Nanobody changes against a DUF1499 domain-containing protein

Target, DUF1499 domain-containing protein: MRKRTFLIGTALIAMSFGLTGCWGAESKAGGVADGKLAPCPDSPNCVSTQADLDDSYHRMEPIPFTGSLADAKSTILAAIESMPRTKVIVAAPTYIHAEFRTALFRYVDDVEFSINTDDGVIDFRSASRMGYGDMEANRKRMNALVAQIQN
Starting nanobody: EVQLVESGGGLVQPGGSLRLSCAASGRTDNTVVVGWYRQAPGKGRELVAGIDVVASKTGYADSVKGRFTISRDNAKNTLYLQMNSLRPEDTAVYYCAFLIRTITGTKARFYIYWGQGTLVTVSS

The predicted pose of the binder on its target:
């Protein structure tokens, strides 16, 4: 008797989620695979330096750099920390992941950088965890970061 | 194409009110976000109020929260901004914007359309 004691399925509920809105949604940061950050989804709340050239809404230009990997990493981290509502999650030698919160909709955006020394560029992706539209919030943030990194 | 025409700007005293309208025409069926931006002289354009139509969320910049109200009349295809308790720092050209989703083949593409702007001047 009692395999329904596996109300055990109910125990699984407690671990999956807190009752969170946009603030507690799961990260969409995908890391780097085969030299590439994850593609943007079929929603407007993402920008990527690796998006298709004809995908003008998602596409941004990669950041050129000429220096050591350590200098590029340090510059990126300094730029992130200069901006409001940020949290660095990963700071590996060639990969950085940070969280940003938007001002208007209060969405959490995942910002990822991949430093590619072979090509002399920094690639990036900025994507919202929640919502659909961003009215260029991801692009505006990345433009500000690029300006600081290139300063 | 989408055409947006703003109206309702003008000169108003501090503490006054204005209602901006944005009449949209053309292919607006796949509007996914709408918003009001403003640009003061010598400053960048800032988003002051927006509606994420898909997520059913409305948001305001902290500088206007409690004073401005964004609303939408789908039957008239018109976006509104009710501006109350106006201050001199609200002086700007106000623009409406529509973000439109289109599907080409198997991929979605996104385009922002802008109005020409309407001037709001708040001065004694």
């Amino acid at each position: 008797m009692r395999k329904r004691t596996f109300l055990i399925g109910t125990a699984l509920i407690a671990m999956s989620f807190g009752l969170t809105g946009c603030w507690g949604a799961e990260s969409k940061a995908g890391g780097v695979a085969d030299g590439k950050l994850a593609p943007c989804p079929d929603s407007p709340n993402c920008v990527s330096t690796q998006a298709d050239l004809d995908d003008s809404y998602h596409r941004m230009e990669p950041i050129p750099f000429t220096g050591s990997l350590a200098d590029a990493k340090s510059t990126i981290l300094a730029a992130i920390e200069s901006m409001p509502r940020t949290k660095v999650i990963v700071a590996a030698p060639t990969y950085i992941h940070a969280e940003f919160r938007t001002a208007l909709f209060r969405y959490v955006d995942d910002v990822e950088f991949s430093i590619n020394t072979d090509d002399g560029v920094i690639d990036f992706r900025s994507a919202s965890r929640m919502g659909y539209g961003d009215m260029e919030a991801n692009r505006k943030r990345m433009n500000a970061l690029v300006a600081q990194i290139q300063n | 194409e989408v055409q947006l025409v703003e109206s309702g700007g003008g000169l108003v005293q501090p503490g006054g009110s204005l209602r901006l309208s944005c009449a949209a025409s053309g292919r607006t069926d796949n509007t996914v976000v709408v918003g009001w931006y403003r640009q003061a002289p010598g400053k960048g354009r800032e988003l002051v109020a927006g509606i994420d139509v898909v997520a059913s969320k409305t948001g305001y910049a902290d500088s206007v929260k409690g004073r401005f109200t964004i609303s939408r009349d789908n039957a008239k295809n018109t976006l509104y901004l009710q501006m109350n308790s106006l201050r001199p720092e609200d002086t700007a050209v106000y623009y409406c914007a529509f973000l439109i989703r289109t599907i080409t083949g198997t991929k979605a593409r996104f385009y922002i359309y802008w109005g020409q702007g309407t001037l709001v001047t708040v001065s004694s």

The binder was a nanobody, a single antibody domain that usually reaches its target through three loops, CDR1 to CDR3. Both chains are numbered sequentially from their first residue, so antibody numbering schemes do not apply. Nothing here was tested in the laboratory: the structures and the effects on binding alike are model predictions.

The site on the target combined several loops with a short strand. Target D42, S43 and P44 lay near Y57 and H58; target D52, D54 and D55 formed an acidic patch; L104 to Y107 made another edge; and G131 to E136 supplied Y132, exposed backbone, M135 and an acid. In the starting model, binder F110 sat among S43, P44, Y57, H58 and Y132, while binder D52 hydrogen-bonded to Y107 and to the backbone of Y132 and G133. Binder K107 and R109 paired with target D52 and D54. Binder Y37 and L47, from the framework, met M135.

Each mutant below was made from the running best, which at first was the starting nanobody.

1. V54W and R109K, in CDR2 and CDR3. Effect on affinity: none expected, and the running best stayed as it was. V54 had rested against target Y132, and W54 did the same with a larger aromatic surface. R109 had formed a salt bridge with target D54, whereas K109 kept the positive charge but showed no steady contact. With two changes made together, a small gain at one position could have hidden a small loss at the other.

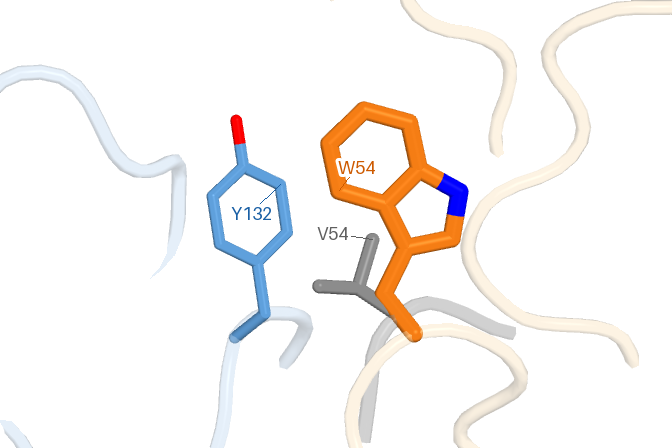
Close-up of V54W beside target Y132, with the old side chain in gray, the new one in orange and the target in blue. Dashes in these pictures mark polar contacts in a single prediction; the text counts only contacts that most of the models share.

2. R101I and R109Y, both in CDR3. The double mutant was predicted to be less able to bind the target than the running best, so it was not carried forward. R101 had hydrogen-bonded to target Y132 and lain against it; R109 had bridged to target D54. Neither new side chain was placed reliably. The likely cost was the loss of two positive charges beside an acidic, polar surface, but the pair does not show which loss mattered more.

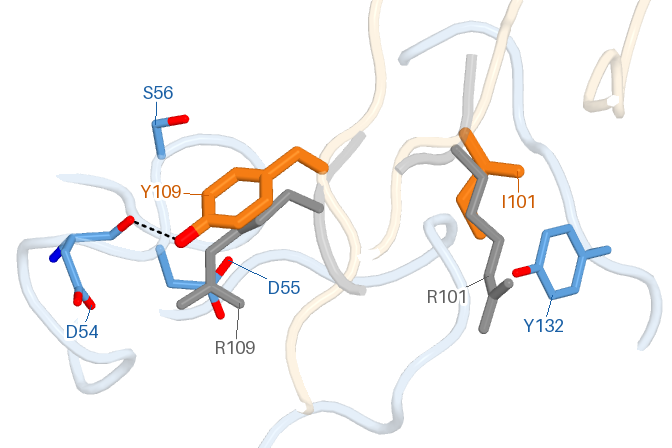
Close-up of R101I and R109Y near target D54, D55, S56 and Y132.

3. D52N, in CDR2. The model's annotation was affinity-neutral, and the running best was kept. D52 had hydrogen-bonded to target Y107 and to the backbone of Y132 and G133, besides touching F105. N52 made only weak contact with G131, Y132 and G133. Elsewhere, binder R109 gained a salt bridge with target D52, while R101 lost its hydrogen bond to Y132. Asparagine is close to aspartate in size and still polar, which may be why the change was tolerated.

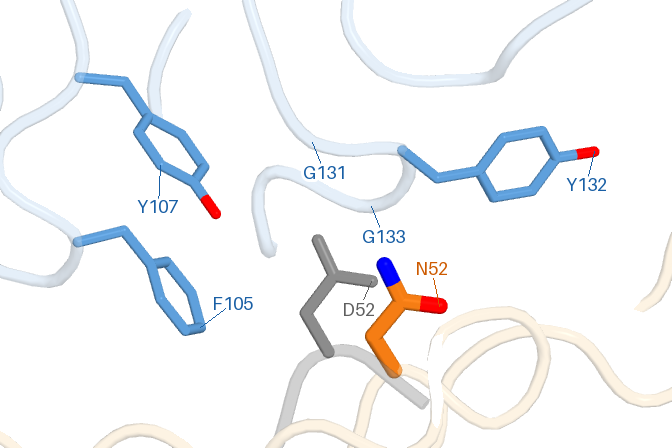
Close-up of D52N near target F105, Y107, G131, Y132 and G133.

4. V54A, in CDR2. Predicted target affinity was lower than that of the running best, which was retained. V54 had covered part of target Y132; A54 could not be placed with confidence. Alanine is smaller and offers less greasy surface to an aromatic ring, a plausible reason for the loss.

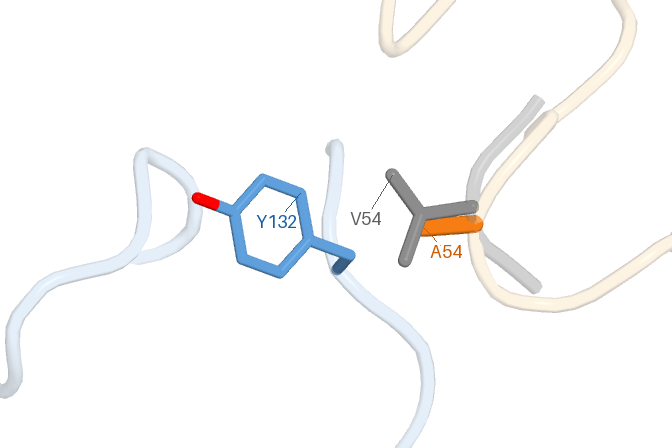
Close-up of V54A beside target Y132.

5. I112V, near the end of CDR3. Per the model, binding moved neither up nor down relative to the running best, and the change was not adopted. I112 had touched target Y57 and E136, and V112 kept only faint contact with both. The two side chains are similarly greasy, and neither can pair with the charge on E136.

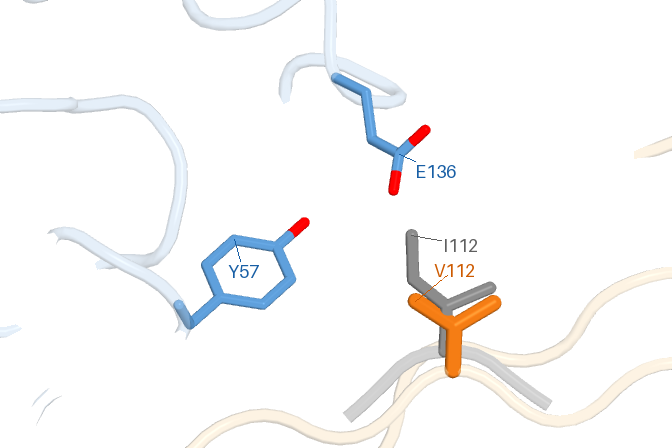
Close-up of I112V near target Y57 and E136.

6. N30S, in CDR1. No effect on affinity was expected, and the running best stood. Neither N30 nor S30 had a steady contact with the target. Swapping one small polar side chain for another away from the contact surface gave the model little to respond to.

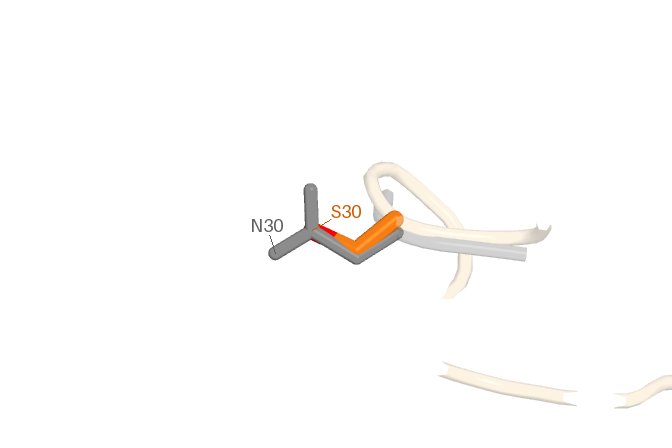
Close-up of N30S, with no target residue near enough to be drawn.

7. I112K, in CDR3. This mutant was predicted to be far better able to bind the target, and it became the running best. I112 had rested against target Y57 and E136. K112 stayed against E136 and formed a salt bridge with it, so a charged partner probably suited this acid better than a greasy one. Binder R109 also gained salt bridges with target D52 and D55. Binder D52 lost its hydrogen bond to Y107, so the gain did not depend on keeping every earlier contact.

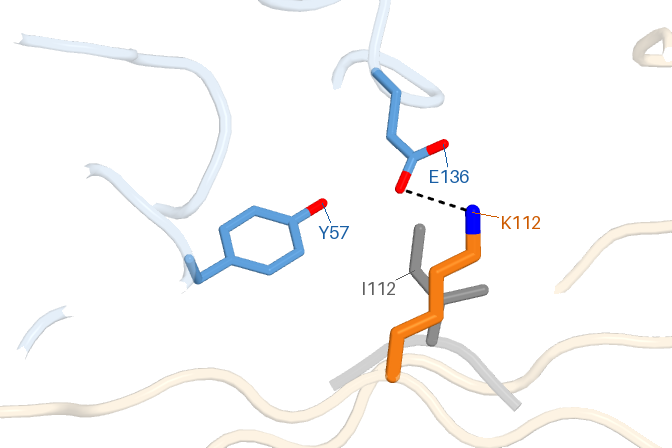
Close-up of I112K near target Y57 and E136.

8. K107R and R109Y, both in CDR3. The model marked the pair as affinity-reducing, and the I112K design remained the running best. R107 kept the bridge to target D52 and added one to D54. R109, which had bridged to D52, D54 and D55, became a tyrosine with no steady contact. Losing that charge beside three acids is a reasonable explanation, though the two changes were not separated here.

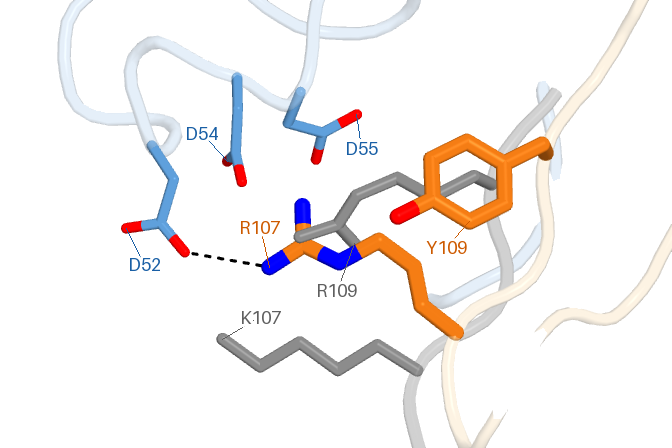
Close-up of K107R and R109Y near target D52, D54 and D55.

9. V54A, now on the I112K background. Predicted affinity for the target was again lower than that of the running best, and the change was dropped. This time A54 did stay against target Y132, as V54 had, but with a smaller side chain. Binder R109 lost its bridge to target D52, while binder D52 regained its hydrogen bond to Y107. Reduced greasy cover over Y132 would fit both tests of this change.

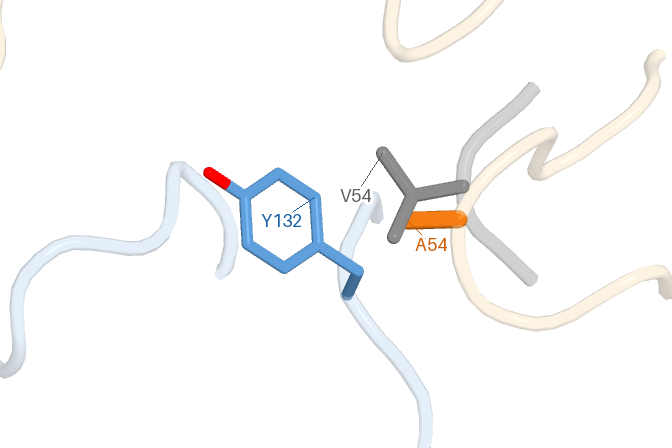
Close-up of V54A beside target Y132 on the newer background.

10. R109W, in CDR3. Per the model, binding moved downward relative to the running best, which did not change. R109 had bridged to target D52, D54 and D55; W109 only leaned against D54. Tryptophan is large but uncharged, so it could not replace those ionic pairs. Here the change stood alone, which ties the predicted loss to position 109 itself.

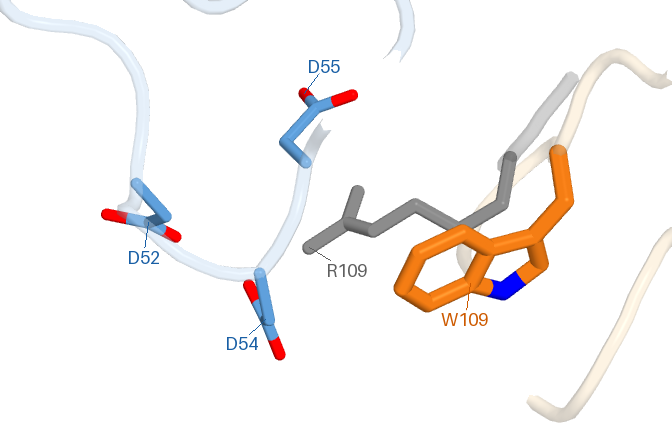
Close-up of R109W near target D52, D54 and D55.

11. F110L, in CDR3. The expected effect on affinity was strongly detrimental, and the running best was kept. F110 had sat among target D42, S43, P44, Y57, H58 and Y132, the broadest set of contacts made by any binder residue. L110 had no reliable placement. Leucine is greasy but has no aromatic ring, and that ring probably mattered between Y57 and Y132.

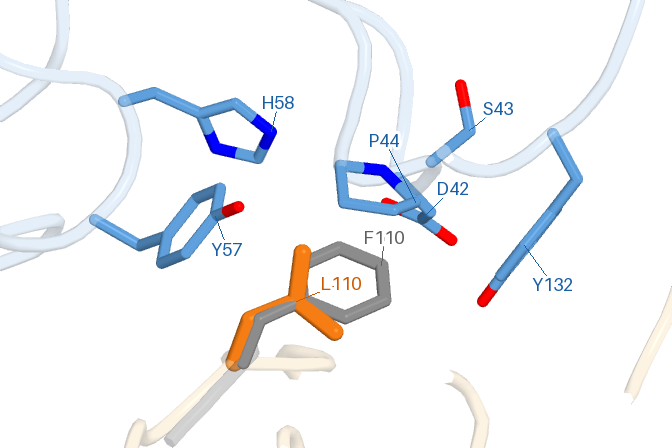
Close-up of F110L near target D42, S43, P44, Y57, H58 and Y132.

12. D52S and L99T, in CDR2 and CDR3. The double mutant was thought to be far less able to bind the target, and it was set aside. D52 had hydrogen-bonded to the backbone of target Y132 and G133, and L99 had lain against P44 and Y57. Neither replacement was placed reliably. Serine is shorter and uncharged, and threonine is less greasy than leucine, so either change could have done the damage.

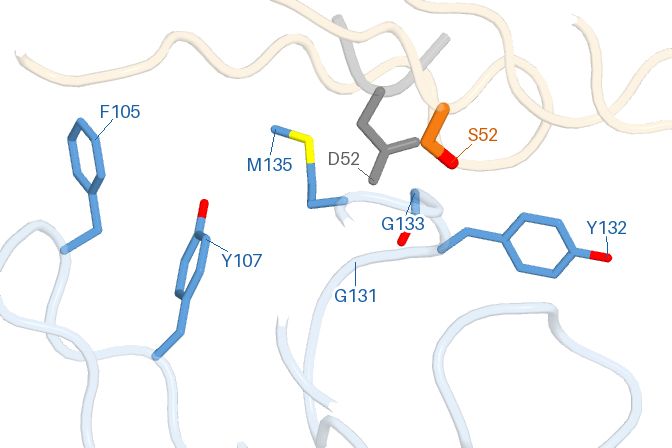
Close-up of D52S near target F105, Y107, G131, Y132, G133 and M135.

13. V32I, in CDR1. The predicted annotation was strongly affinity-reducing, and the running best stayed in place. V32 had touched target Y132; I32 touched both Y132 and P44, so its own contacts do not explain the fall. Binder R109 lost its salt bridges with target D52 and D55, which may have contributed.

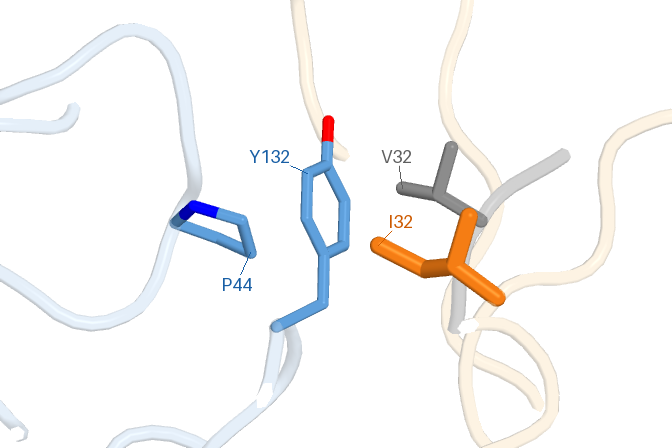
Close-up of V32I near target P44 and Y132.

14. F110Y, in CDR3. Predicted target affinity was lower than that of the running best, which was retained. Y110 kept the aromatic ring and its contact with target S43, P44, Y57 and Y132. It also gained hydrogen bonds to Y132 and to the backbone of D42, but it no longer touched H58. Binder R109 lost its bridges to target D52 and D54. The contacts do not settle why the new hydrogen bonds failed to compensate.

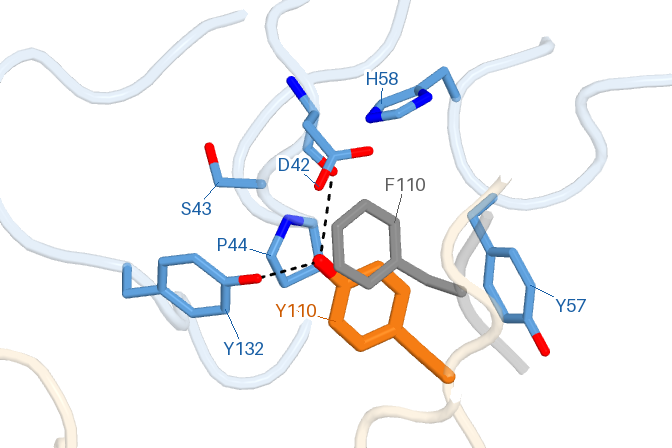
Close-up of F110Y near target D42, S43, P44, Y57, H58 and Y132.

15. V33A, in CDR1. Per the model, binding moved upward, and this mutant became the running best, with I112K still in place. V33 had rested against target M135; the smaller A33 touched both M135 and G133. Binder Y37 gained a hydrogen bond to the backbone of M135, and binder D52 regained its bond to Y107. The smaller side chain may have allowed a closer fit, even though R109 lost its bridge to target D52.

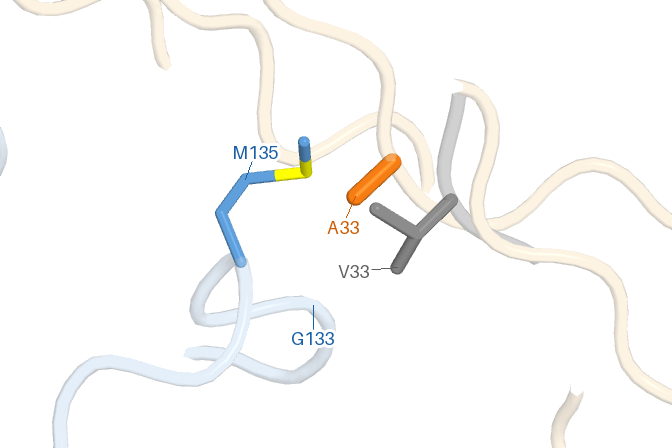
Close-up of V33A near target G133 and M135.

16. V34M, in CDR1. No effect on affinity was expected, and the running best was unchanged. Both V34 and M34 made only slight contact with target M135. The extra length of methionine brought no new contact in the model.

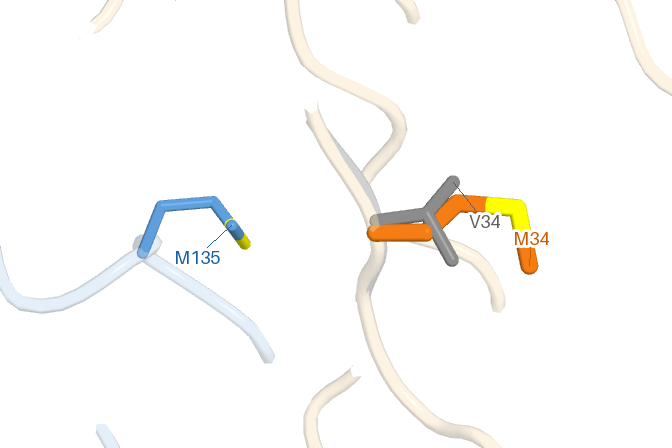
Close-up of V34M near target M135.

17. V32F and T104I, in CDR1 and CDR3. The double mutant was predicted to be better able to bind the target, and it became the running best. V32 had touched only target Y132, while F32 reached P44, Y132 and G133. Neither T104 nor I104 had a steady contact. The wider aromatic surface of F32 is the more visible explanation, but T104I was never tested alone. Binder L99 shifted from P44 to M135, and Y37 lost its hydrogen bond to the M135 backbone.

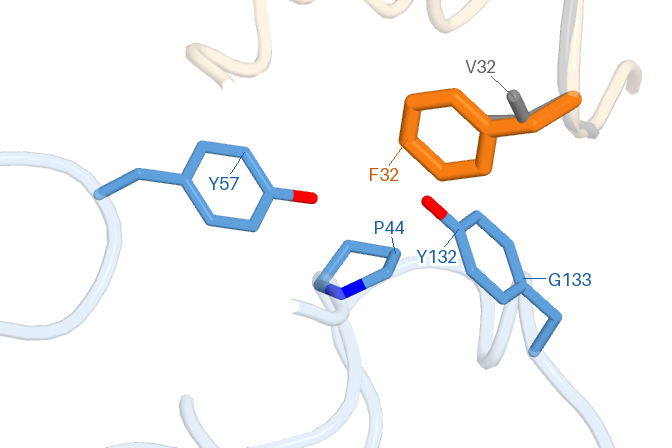
Close-up of V32F near target P44, Y57, Y132 and G133.

The best design overall was this last one, carrying V32F, V33A, T104I and I112K, with predicted binding far better than the starting nanobody's.

Final nanobody: EVQLVESGGGLVQPGGSLRLSCAASGRTDNTFAVGWYRQAPGKGRELVAGIDVVASKTGYADSVKGRFTISRDNAKNTLYLQMNSLRPEDTAVYYCAFLIRTIIGTKARFYKYWGQGTLVTVSS

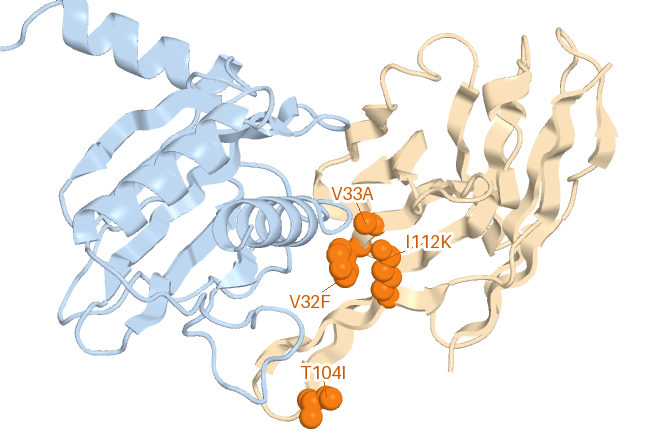
The whole final complex, with the target in pale blue, the binder in pale orange and the side chains that differ from the start shown as orange spheres.

For this target, the predictions favor a greasy, aromatic center with charges matched around it. Position 110 wants phenylalanine: leucine was far worse, and tyrosine was worse despite its added hydrogen bonds. Position 54 needs more greasy surface than alanine gives against target Y132; tryptophan was tolerated there, though only alongside R109K. At position 32, phenylalanine came with a gain and isoleucine with a large loss, so added bulk alone is a poor guide. Position 33 favored the small alanine beside target G133 and M135.

Position 112 wants a positive charge for target E136; valine did no better than isoleucine, while lysine gave the largest single gain. Position 109 is best kept basic near target D52, D54 and D55. Tryptophan lowered predicted binding there, as did both double mutants with tyrosine, while lysine appeared tolerable in a pair. The final model does not show R109 in a steady contact, so its precise role remains uncertain.

Position 52 should stay polar and long enough to reach the backbone of target Y132 and G133. Asparagine was tolerated, but serine failed alongside L99T, which leaves the blame unassigned and makes it prudent to keep leucine at 99. Replacing R101 is also a risk, though it was tested only together with R109Y. Above all, counting contacts can mislead: binder D52 regained its hydrogen bond to Y107 in several mutants that were predicted to bind less well.